# Mutational analysis of a nanobody designed against ureidoglycolate hydrolase

Target, bacterial ureidoglycolate hydrolase: MRTIKAQKLTAEAFSKYGAFYNLVEPAGNALGSFFNDKVALPVSGNVPVTFSSLVTEKADKMIVNSAEYHNYTGEGILPLDGDVVIHVAPPTKDPVPELTEAFVVPKGTVVKLNTGVWHLGPMPVEEDVVHVLIVLPERVYANDCYVVDYPEEDWIEIEL

Starting nanobody, numbered sequentially along the chain: EVQLAESGGGLVEPGGSLRLSCAASGRLFRLLAYGWGRQAPGKQRELVATILADGTTTYVDSVKGRFTISRDNAKNTVYLQMNSLKPEDTAVYYCNAFNQYRPPLQLLSWGQGTQVTVSS

The two are predicted to dock like this:
């Protein structure tokens, strides 16, 4: 099984997949106490954007066995009570597991995934259970979620 | 972490039945999905049955109608009832646990396996 290491979120490493921002220790331009417009979620159409809770349990080994993408929206991801790992790959028509990268998303940092980016997670780093805010248009799971399950020969283990 | 312990395997005649059990540990038993995979000698592992947190089940065609996956949330246990067993069902059977995303299942762990042998 191929292995990859989880990376720190940096603009250099992550910019081709999306953006991120530490909401708890904000920096940069602001309107007083309002640190405005740091991460933007692109959404096509006129559908409600929803705020959902994902409850995720720590894996014994972090295995990339599947990935998904969305055609008409980015995705917002905010770990609420522990650090997590996400995995991402470029928005190719067919998935290319060899291009998979993994990133640690700290508690309190919001991530936006660009439209079309192959992804899955979040997976807890240390805590047995982490609660994650997921921001997506209403019912994306029914009408804009495209999933591939990888054959075991293409599985990847993520190491911290 | 989720730890899984399978039991209930053994030797059985064609047409017979076995019930596999999987004791699961972890804080989120009721929110997780589970499955049974099997690996026959010289073959790749295949997931043959799944059960979601809400009780929804899926099966591969080769076992549909003969195998039934179930879960007991009070006992943190997953079962595979195997009826009308055939020699081609001979394999090591593994219990699997998944985080249930929407809709993908992200693999968490699998057990050490239990041998099922169907022969006359």
């Amino acid at each position: 099984m191929r292995t990859i290491k989880a990376q720190k979120l940096t603009a250099e490493a992550f910019s081709k997949y999306g953006a991120f921002y530490n909401l708890v220790e904000p920096a940069g331009n602001a309107l007083g106490s309002f640190f405005n417009d740091k991460v933007a979620l692109p959404v096509s159409g006129n559908v409600p954007v929803t705020f959902s809770s994902l409850v995720t349990e720590k894996a014994d080994k972090m295995i990339v066995n599947s990935a998904e993408y969305h055609n008409y929206t980015g995705e917002g991801i905010l770990p609420l009570d522990g650090d997590v790992v996400i995995h991402v790959a470029p928005p190719t028509k067919d998935p290319v597991p060899e291009l998979t990268e993994a990133f640690v998303v700290p508690k309190g940092t919001v991530v936006k995934l660009n439209t079309g980016v192959w992804h899955l997670g979040p997976m807890p780093v240390e805590e047995d259970v982490v609660h994650v805010l997921i921001v997506l248009p209403e019912r994306v799971y029914a009408n804009d979620c495209y999933v591939v399950d990888y054959p075991e020969e293409d599985w990847i283990e993520i190491e911290l | 972490e989720v730890q899984l312990a399978e039991s209930g395997g053994g030797l059985v005649e064609p047409g017979g039945s076995l019930r596999l059990s999987c004791a699961a540990s972890g804080r989120l038993f009721r929110l997780l999905a589970y499955g049974w995979g099997r690996q026959a000698p010289g073959k790749q592992r295949e997931l043959v049955a799944t059960i979601l947190a809400d009780g929804t089940t899926t099966y591969v065609d080769s076992v549909k109608g003969r195998f039934t996956i179930s879960r007991d949330n009070a006992k943190n246990t997953v079962y595979l009832q195997m009826n009308s067993l055939k020699p081609e069902d001979t394999a090591v059977y593994y219990c699997n646990a998944f985080n249930q995303y929407r809709p993908p299942l992200q693999l968490l762990s699998w057990g050490q396996g239990t041998q099922v042998t169907v022969s006359s």

All structures and binding outcomes described here were predicted computationally rather than measured.

## 1. Tyr101→Lys and Pro104→Ser

With Tyr101→Lys and Pro104→Ser in CDR3, the starting design was predicted to be outperformed. Tyr101 had lain against target Leu54, Leu120 and Gly121, hydrogen-bonding to Thr56 and the Pro122 backbone. Lysine kept the Leu54 contact and formed salt bridges with target Glu68 and Glu75, while serine hydrogen-bonded to Glu68, which proline had only touched. Binder Arg27 lost its salt bridge to target Asp128.

Polar partners plausibly suited the two glutamates, although neither mutation could be credited separately. The pair was carried forward as the incumbent, the best design so far.

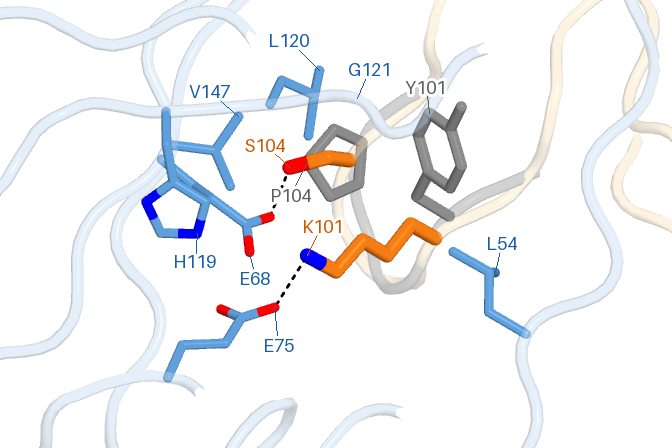
Tyr101→Lys and Pro104→Ser, with old side chains in gray, new ones in orange and target residues, including Leu54, Glu68 and Glu75, in blue. The close-ups each come from a single predicted structure, whose polar contacts are dashed; the text counts only contacts that most of the models share.

## 2. Leu52→Thr

With Leu52→Thr, the design ranked alongside the incumbent in predicted binding. Neither side chain at this CDR2 position made a persistent target contact, and the mutation was not retained.

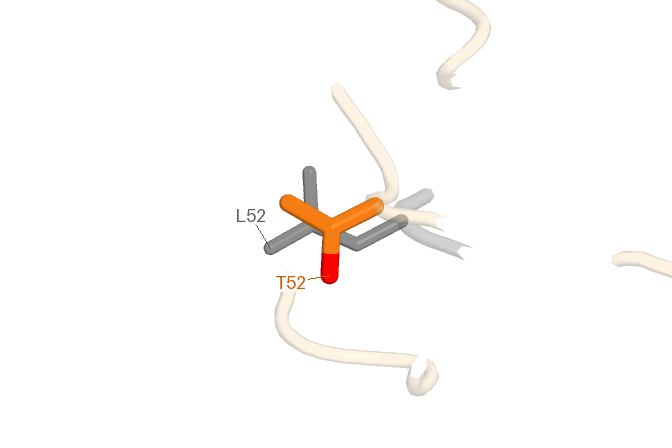
Leu52→Thr, with no target residue near enough to be drawn.

## 3. Asn99→Ile and Ser104→Tyr

According to the prediction, the design carrying Asn99→Ile and Ser104→Tyr bound worse than the incumbent. Isoleucine still touched target Thr56 but could not reproduce asparagine's hydrogen bonds to that residue and the Glu57 backbone. Tyrosine stayed against target Leu120 and Val147 without serine's bond to Glu68, and binder Lys101 lost both salt bridges. Either CDR3 mutation could have been responsible, and both were discarded.

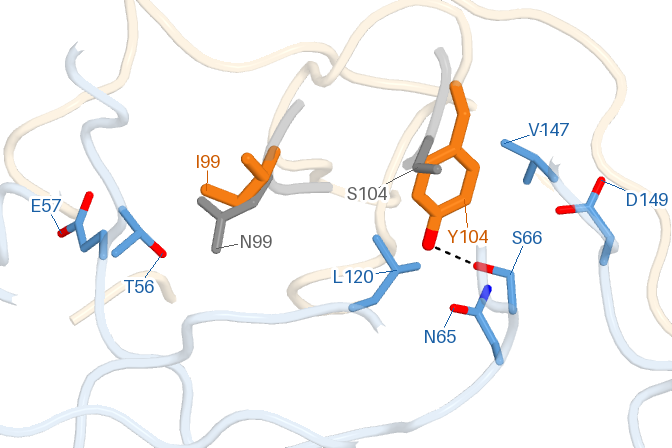
Asn99→Ile and Ser104→Tyr among target residues including Thr56, Glu57, Leu120 and Val147.

## 4. Leu52→Thr and Asn99→Gln

With Leu52→Thr and Asn99→Gln, the computed affinity stayed about where it was. Position 52 again made no lasting contact. Glutamine kept the hydrogen bond to the target's Glu57 backbone and exchanged the Thr56 bond for one to the Val55 backbone, suggesting that a longer amide could do similar work. The incumbent stood.

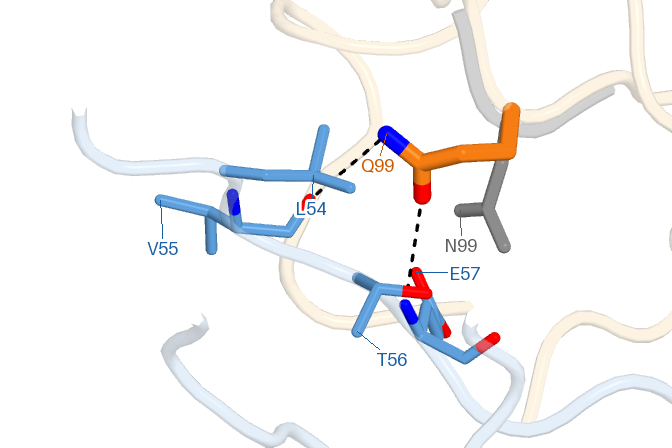
Asn99→Gln beside target Leu54, Val55, Thr56 and Glu57.

## 5. Ala53→Ser and Leu107→His

Given Ala53→Ser and Leu107→His, the design was expected to surpass the incumbent in binding by a wide margin. Position 53, in CDR2, had no stable target contact before or after. In CDR3, histidine preserved leucine's packing against target Ile63 and Asn65 and its backbone hydrogen bond to Asn65. It left target Trp155, which the binder's framework Trp110 now met, and binder Glu1 gained contact with target Asp60.

A polar side chain may have suited the surroundings of Asn65, but the contacts did not readily explain so large a gain. Both mutations were carried forward.

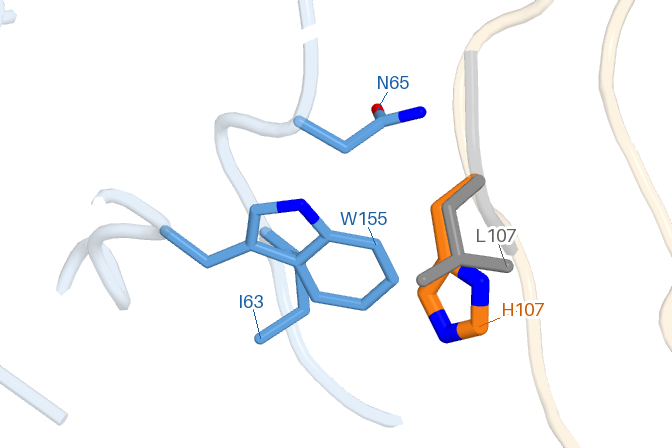
Leu107→His with target Ile63, Asn65 and Trp155.

## 6. Asn99→Leu

When Asn99→Leu was introduced, the incumbent remained the better predicted binder. Leucine rested against target Thr56 but lost both hydrogen bonds and the packing against Glu57. Because leucine resembles asparagine in size, this isolated mutation suggested that the target strand needed a hydrogen-bonding partner. Asn99 was kept.

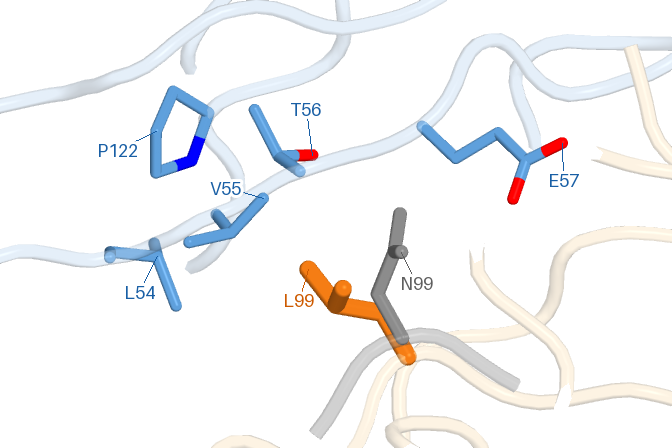
Asn99→Leu near target Val55, Thr56, Glu57 and Pro122.

## 7. Ser104→Arg and Ser109→Leu

With Ser104→Arg and Ser109→Leu, the design ranked far below the incumbent in modelled binding. Ser104 had bonded to target Glu68 beside Leu120 and Val147, and Ser109 had touched target Asp60. The mutant could not be placed reliably on the target, so its contacts were unknown. Arginine may have been too bulky, but the two CDR3 mutations were not separated, and neither was kept.

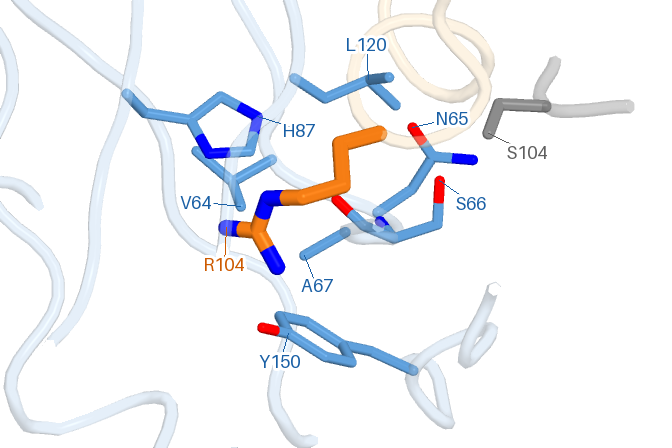
Ser104→Arg overlaid on the incumbent's pose, near target Asn65, Ser66, His87 and Leu120.

## 8. Leu31→Val and Lys101→Leu

According to the prediction, the design with Leu31→Val and Lys101→Leu bound far worse than the incumbent. In CDR1, the shorter valine lost Leu31's contact with target Val55. Leu101 lay against target Leu54 and Leu120 but could form neither of lysine's salt bridges, although binder Arg102 now paired with target Glu75. The penalty could have arisen at either site, and both mutations were dropped.

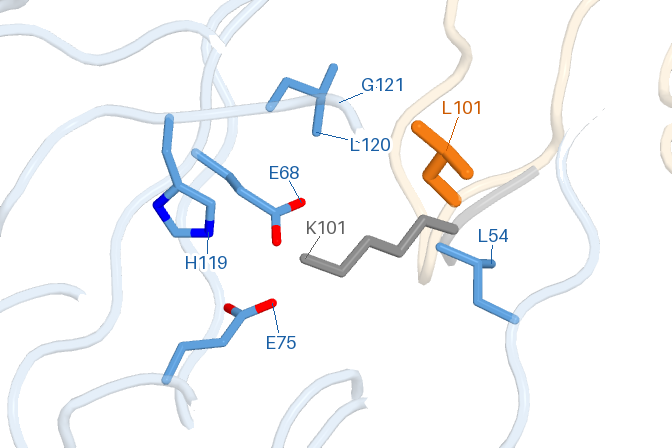
Lys101→Leu with target Leu54, Glu68, Glu75 and Leu120.

## 9. Arg102→Gly

With Arg102→Gly, the predicted affinity rose. Arginine had only grazed target Tyr141, and glycine made no persistent contact. Elsewhere, binder His107 gained contact with target Trp155, framework Arg45 traded a backbone hydrogen bond to target Glu152 for a salt bridge, and binder Gln44 lost its bond to target Glu153. Glycine's backbone freedom may have let CDR3 settle more favorably. This design became the incumbent.

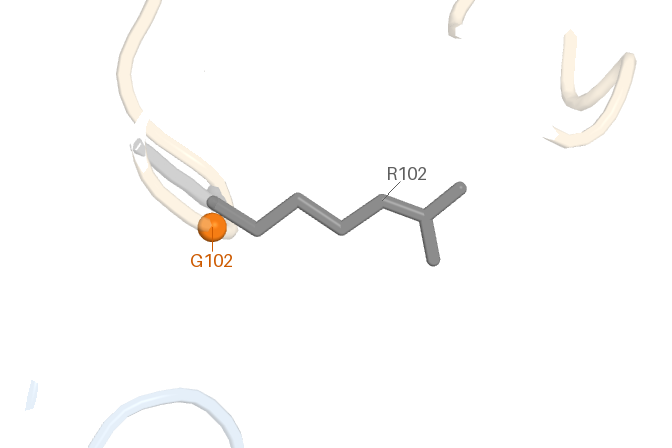
Arg102→Gly, with no target residue within drawing distance.

## 10. Lys101→Phe and Leu105→Ile

Given Lys101→Phe and Leu105→Ile, the design was expected to fall short of the incumbent in binding. Phenylalanine replaced the salt bridges with broader packing across target Leu54, Thr56, Leu120 and Gly121. Position 105 kept its backbone hydrogen bond to target Asn65, but binder His107 no longer packed there. The rigid ring or the branched isoleucine may have shifted the loop, and neither was adopted.

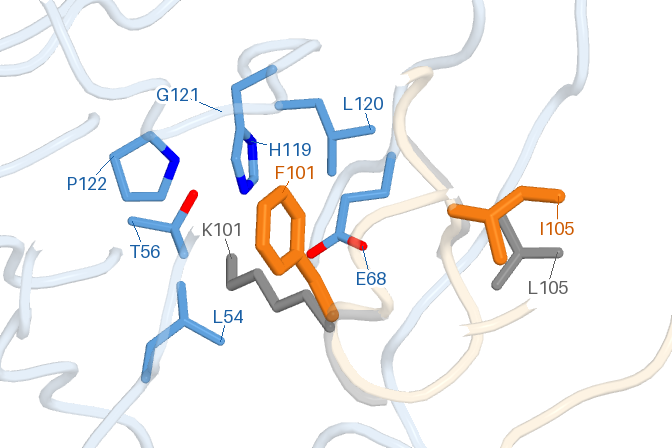
Lys101→Phe and Leu105→Ile with target Leu54, Thr56, Glu68 and Leu120.

## 11. Lys101→Met

When Lys101→Met was introduced, the incumbent was roughly matched in predicted binding. Methionine gave up both salt bridges, kept the contact with target Leu54 and added Leu120, Gly121 and Pro122. Positive charge therefore appeared dispensable when a flexible, unbranched chain supplied more packing. Lys101 remained in place.

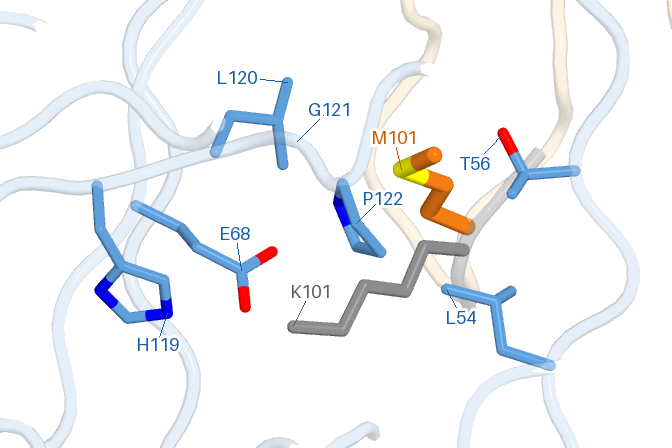
Lys101→Met beside target Leu54, Leu120, Gly121 and Pro122.

## 12. Leu108→Ile

With Leu108→Ile, the design ranked level with the incumbent in computed binding. This CDR3 residue lost contact with target Ala59 but kept its packing against Glu57 and its backbone-to-backbone hydrogen bond with Asp60. The altered branching seemed tolerated but was not carried forward.

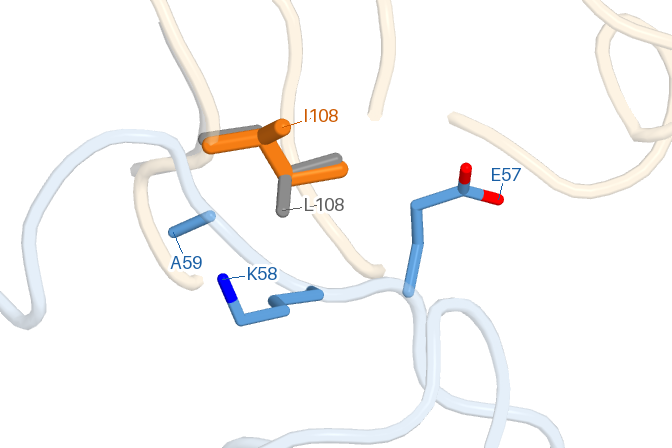
Leu108→Ile with target Glu57, Lys58 and Ala59.

## 13. Leu108→Met

According to the prediction, the Leu108→Met design bound much like the incumbent. Methionine touched target Glu57 and Ala59, as leucine had, but the backbone bond to Asp60 disappeared. New hydrogen bonds from the backbones of binder Arg27 and Leu28 to target Glu57 may have compensated. Leu108 was retained.

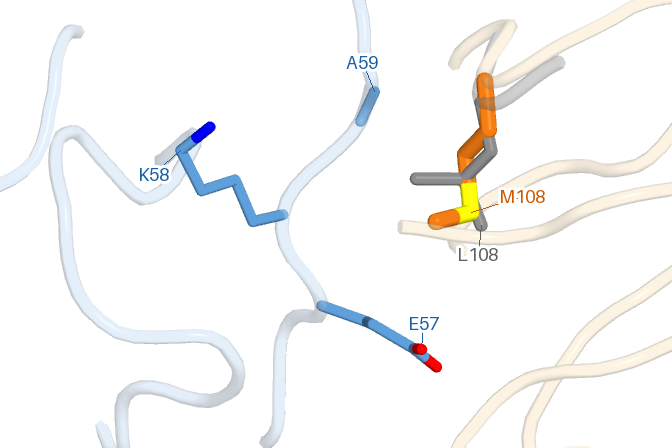
Leu108→Met beside target Glu57, Lys58 and Ala59.

## 14. His107→Gln

With His107→Gln, the modelled affinity was essentially unchanged. Glutamine kept the backbone hydrogen bond to target Asn65 and the packing against Asn65 and Trp155, but not Ile63. Binder Trp110 also left target Trp155, which suggested that this framework contact was not essential. The incumbent kept histidine.

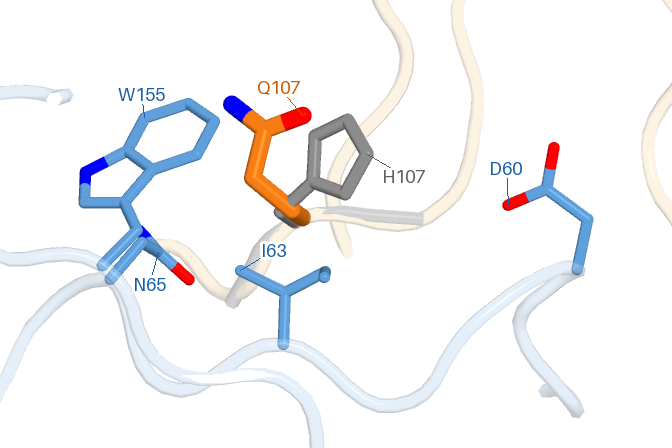
His107→Gln with target Asp60, Ile63, Asn65 and Trp155.

## 15. Asn99→His and Ser109→Arg

Given Asn99→His and Ser109→Arg, the design was expected to trail the incumbent in binding. Histidine lay against target Leu54 and Thr56 without either of asparagine's hydrogen bonds. Arginine packed against target Asp60, which serine had only brushed, but formed no salt bridge. The result fitted a need for an amide at position 99, although an effect of arginine could not be excluded. Both mutations were discarded.

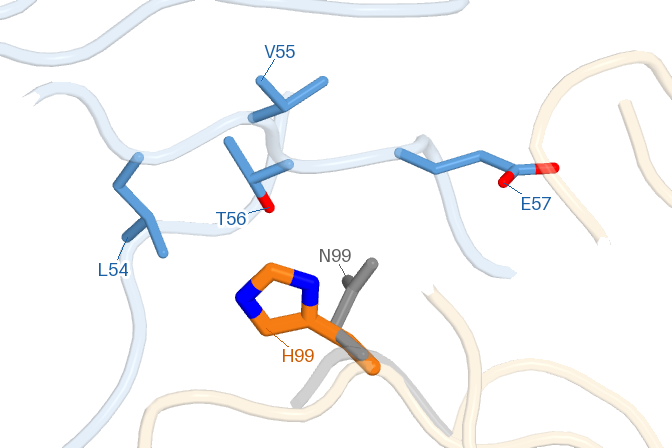
Asn99→His alongside target Leu54, Val55, Thr56 and Glu57.

## 16. Leu32→Asn and Leu108→Phe

When Leu32→Asn and Leu108→Phe were introduced, the incumbent was still predicted to be the better binder. In CDR1, asparagine turned a marginal contact with target Glu57 into a hydrogen bond. Phenylalanine kept only target Ala59, losing both the Glu57 packing and the Asp60 backbone bond. The ring may have fitted less well than aliphatic chains, but it was not tested alone. Neither mutation was kept.

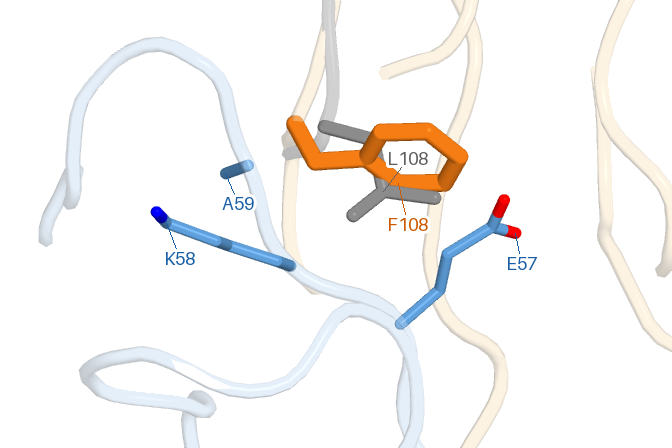
Leu108→Phe near target Glu57, Lys58 and Ala59.

## The resulting design and the target's preferences

Design 9 was the best overall, with a confidently modelled interface and far better predicted binding than the starting nanobody. It carried Ala53→Ser, Tyr101→Lys, Arg102→Gly, Pro104→Ser and Leu107→His.

Final sequence: EVQLAESGGGLVEPGGSLRLSCAASGRLFRLLAYGWGRQAPGKQRELVATILSDGTTTYVDSVKGRFTISRDNAKNTVYLQMNSLKPEDTAVYYCNAFNQKGPSLQHLSWGQGTQVTVSS

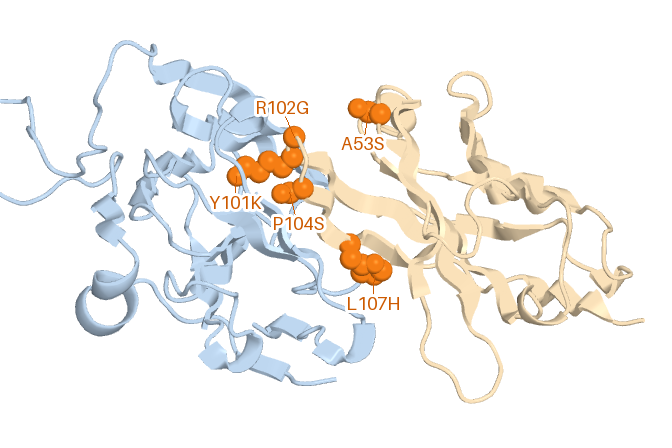
The final complex, with the target in pale blue, the binder in pale orange and side chains differing from the start as orange spheres.

The predictions favored an interface carried by CDR3, supported by binder Leu28 and Leu31 against target Val55. Position 99 did best with an amide, asparagine or glutamine, bonded to the target's Glu57 backbone. Position 101 suited a long, flexible chain, either lysine pairing with target Glu68 and Glu75 or methionine packing nearby. Glycine was preferred to arginine at 102, and the best designs had a small serine at 104, bonded to target Glu68. Histidine and glutamine served comparably at 107, as did leucine, isoleucine and methionine at 108.

The predictions argued most directly against a hydrophobic replacement at position 99. On the weaker evidence of paired mutations, they also disfavored bulky residues at 104, leucine or an aromatic ring at 101, phenylalanine at 108 and a shorter side chain at 31.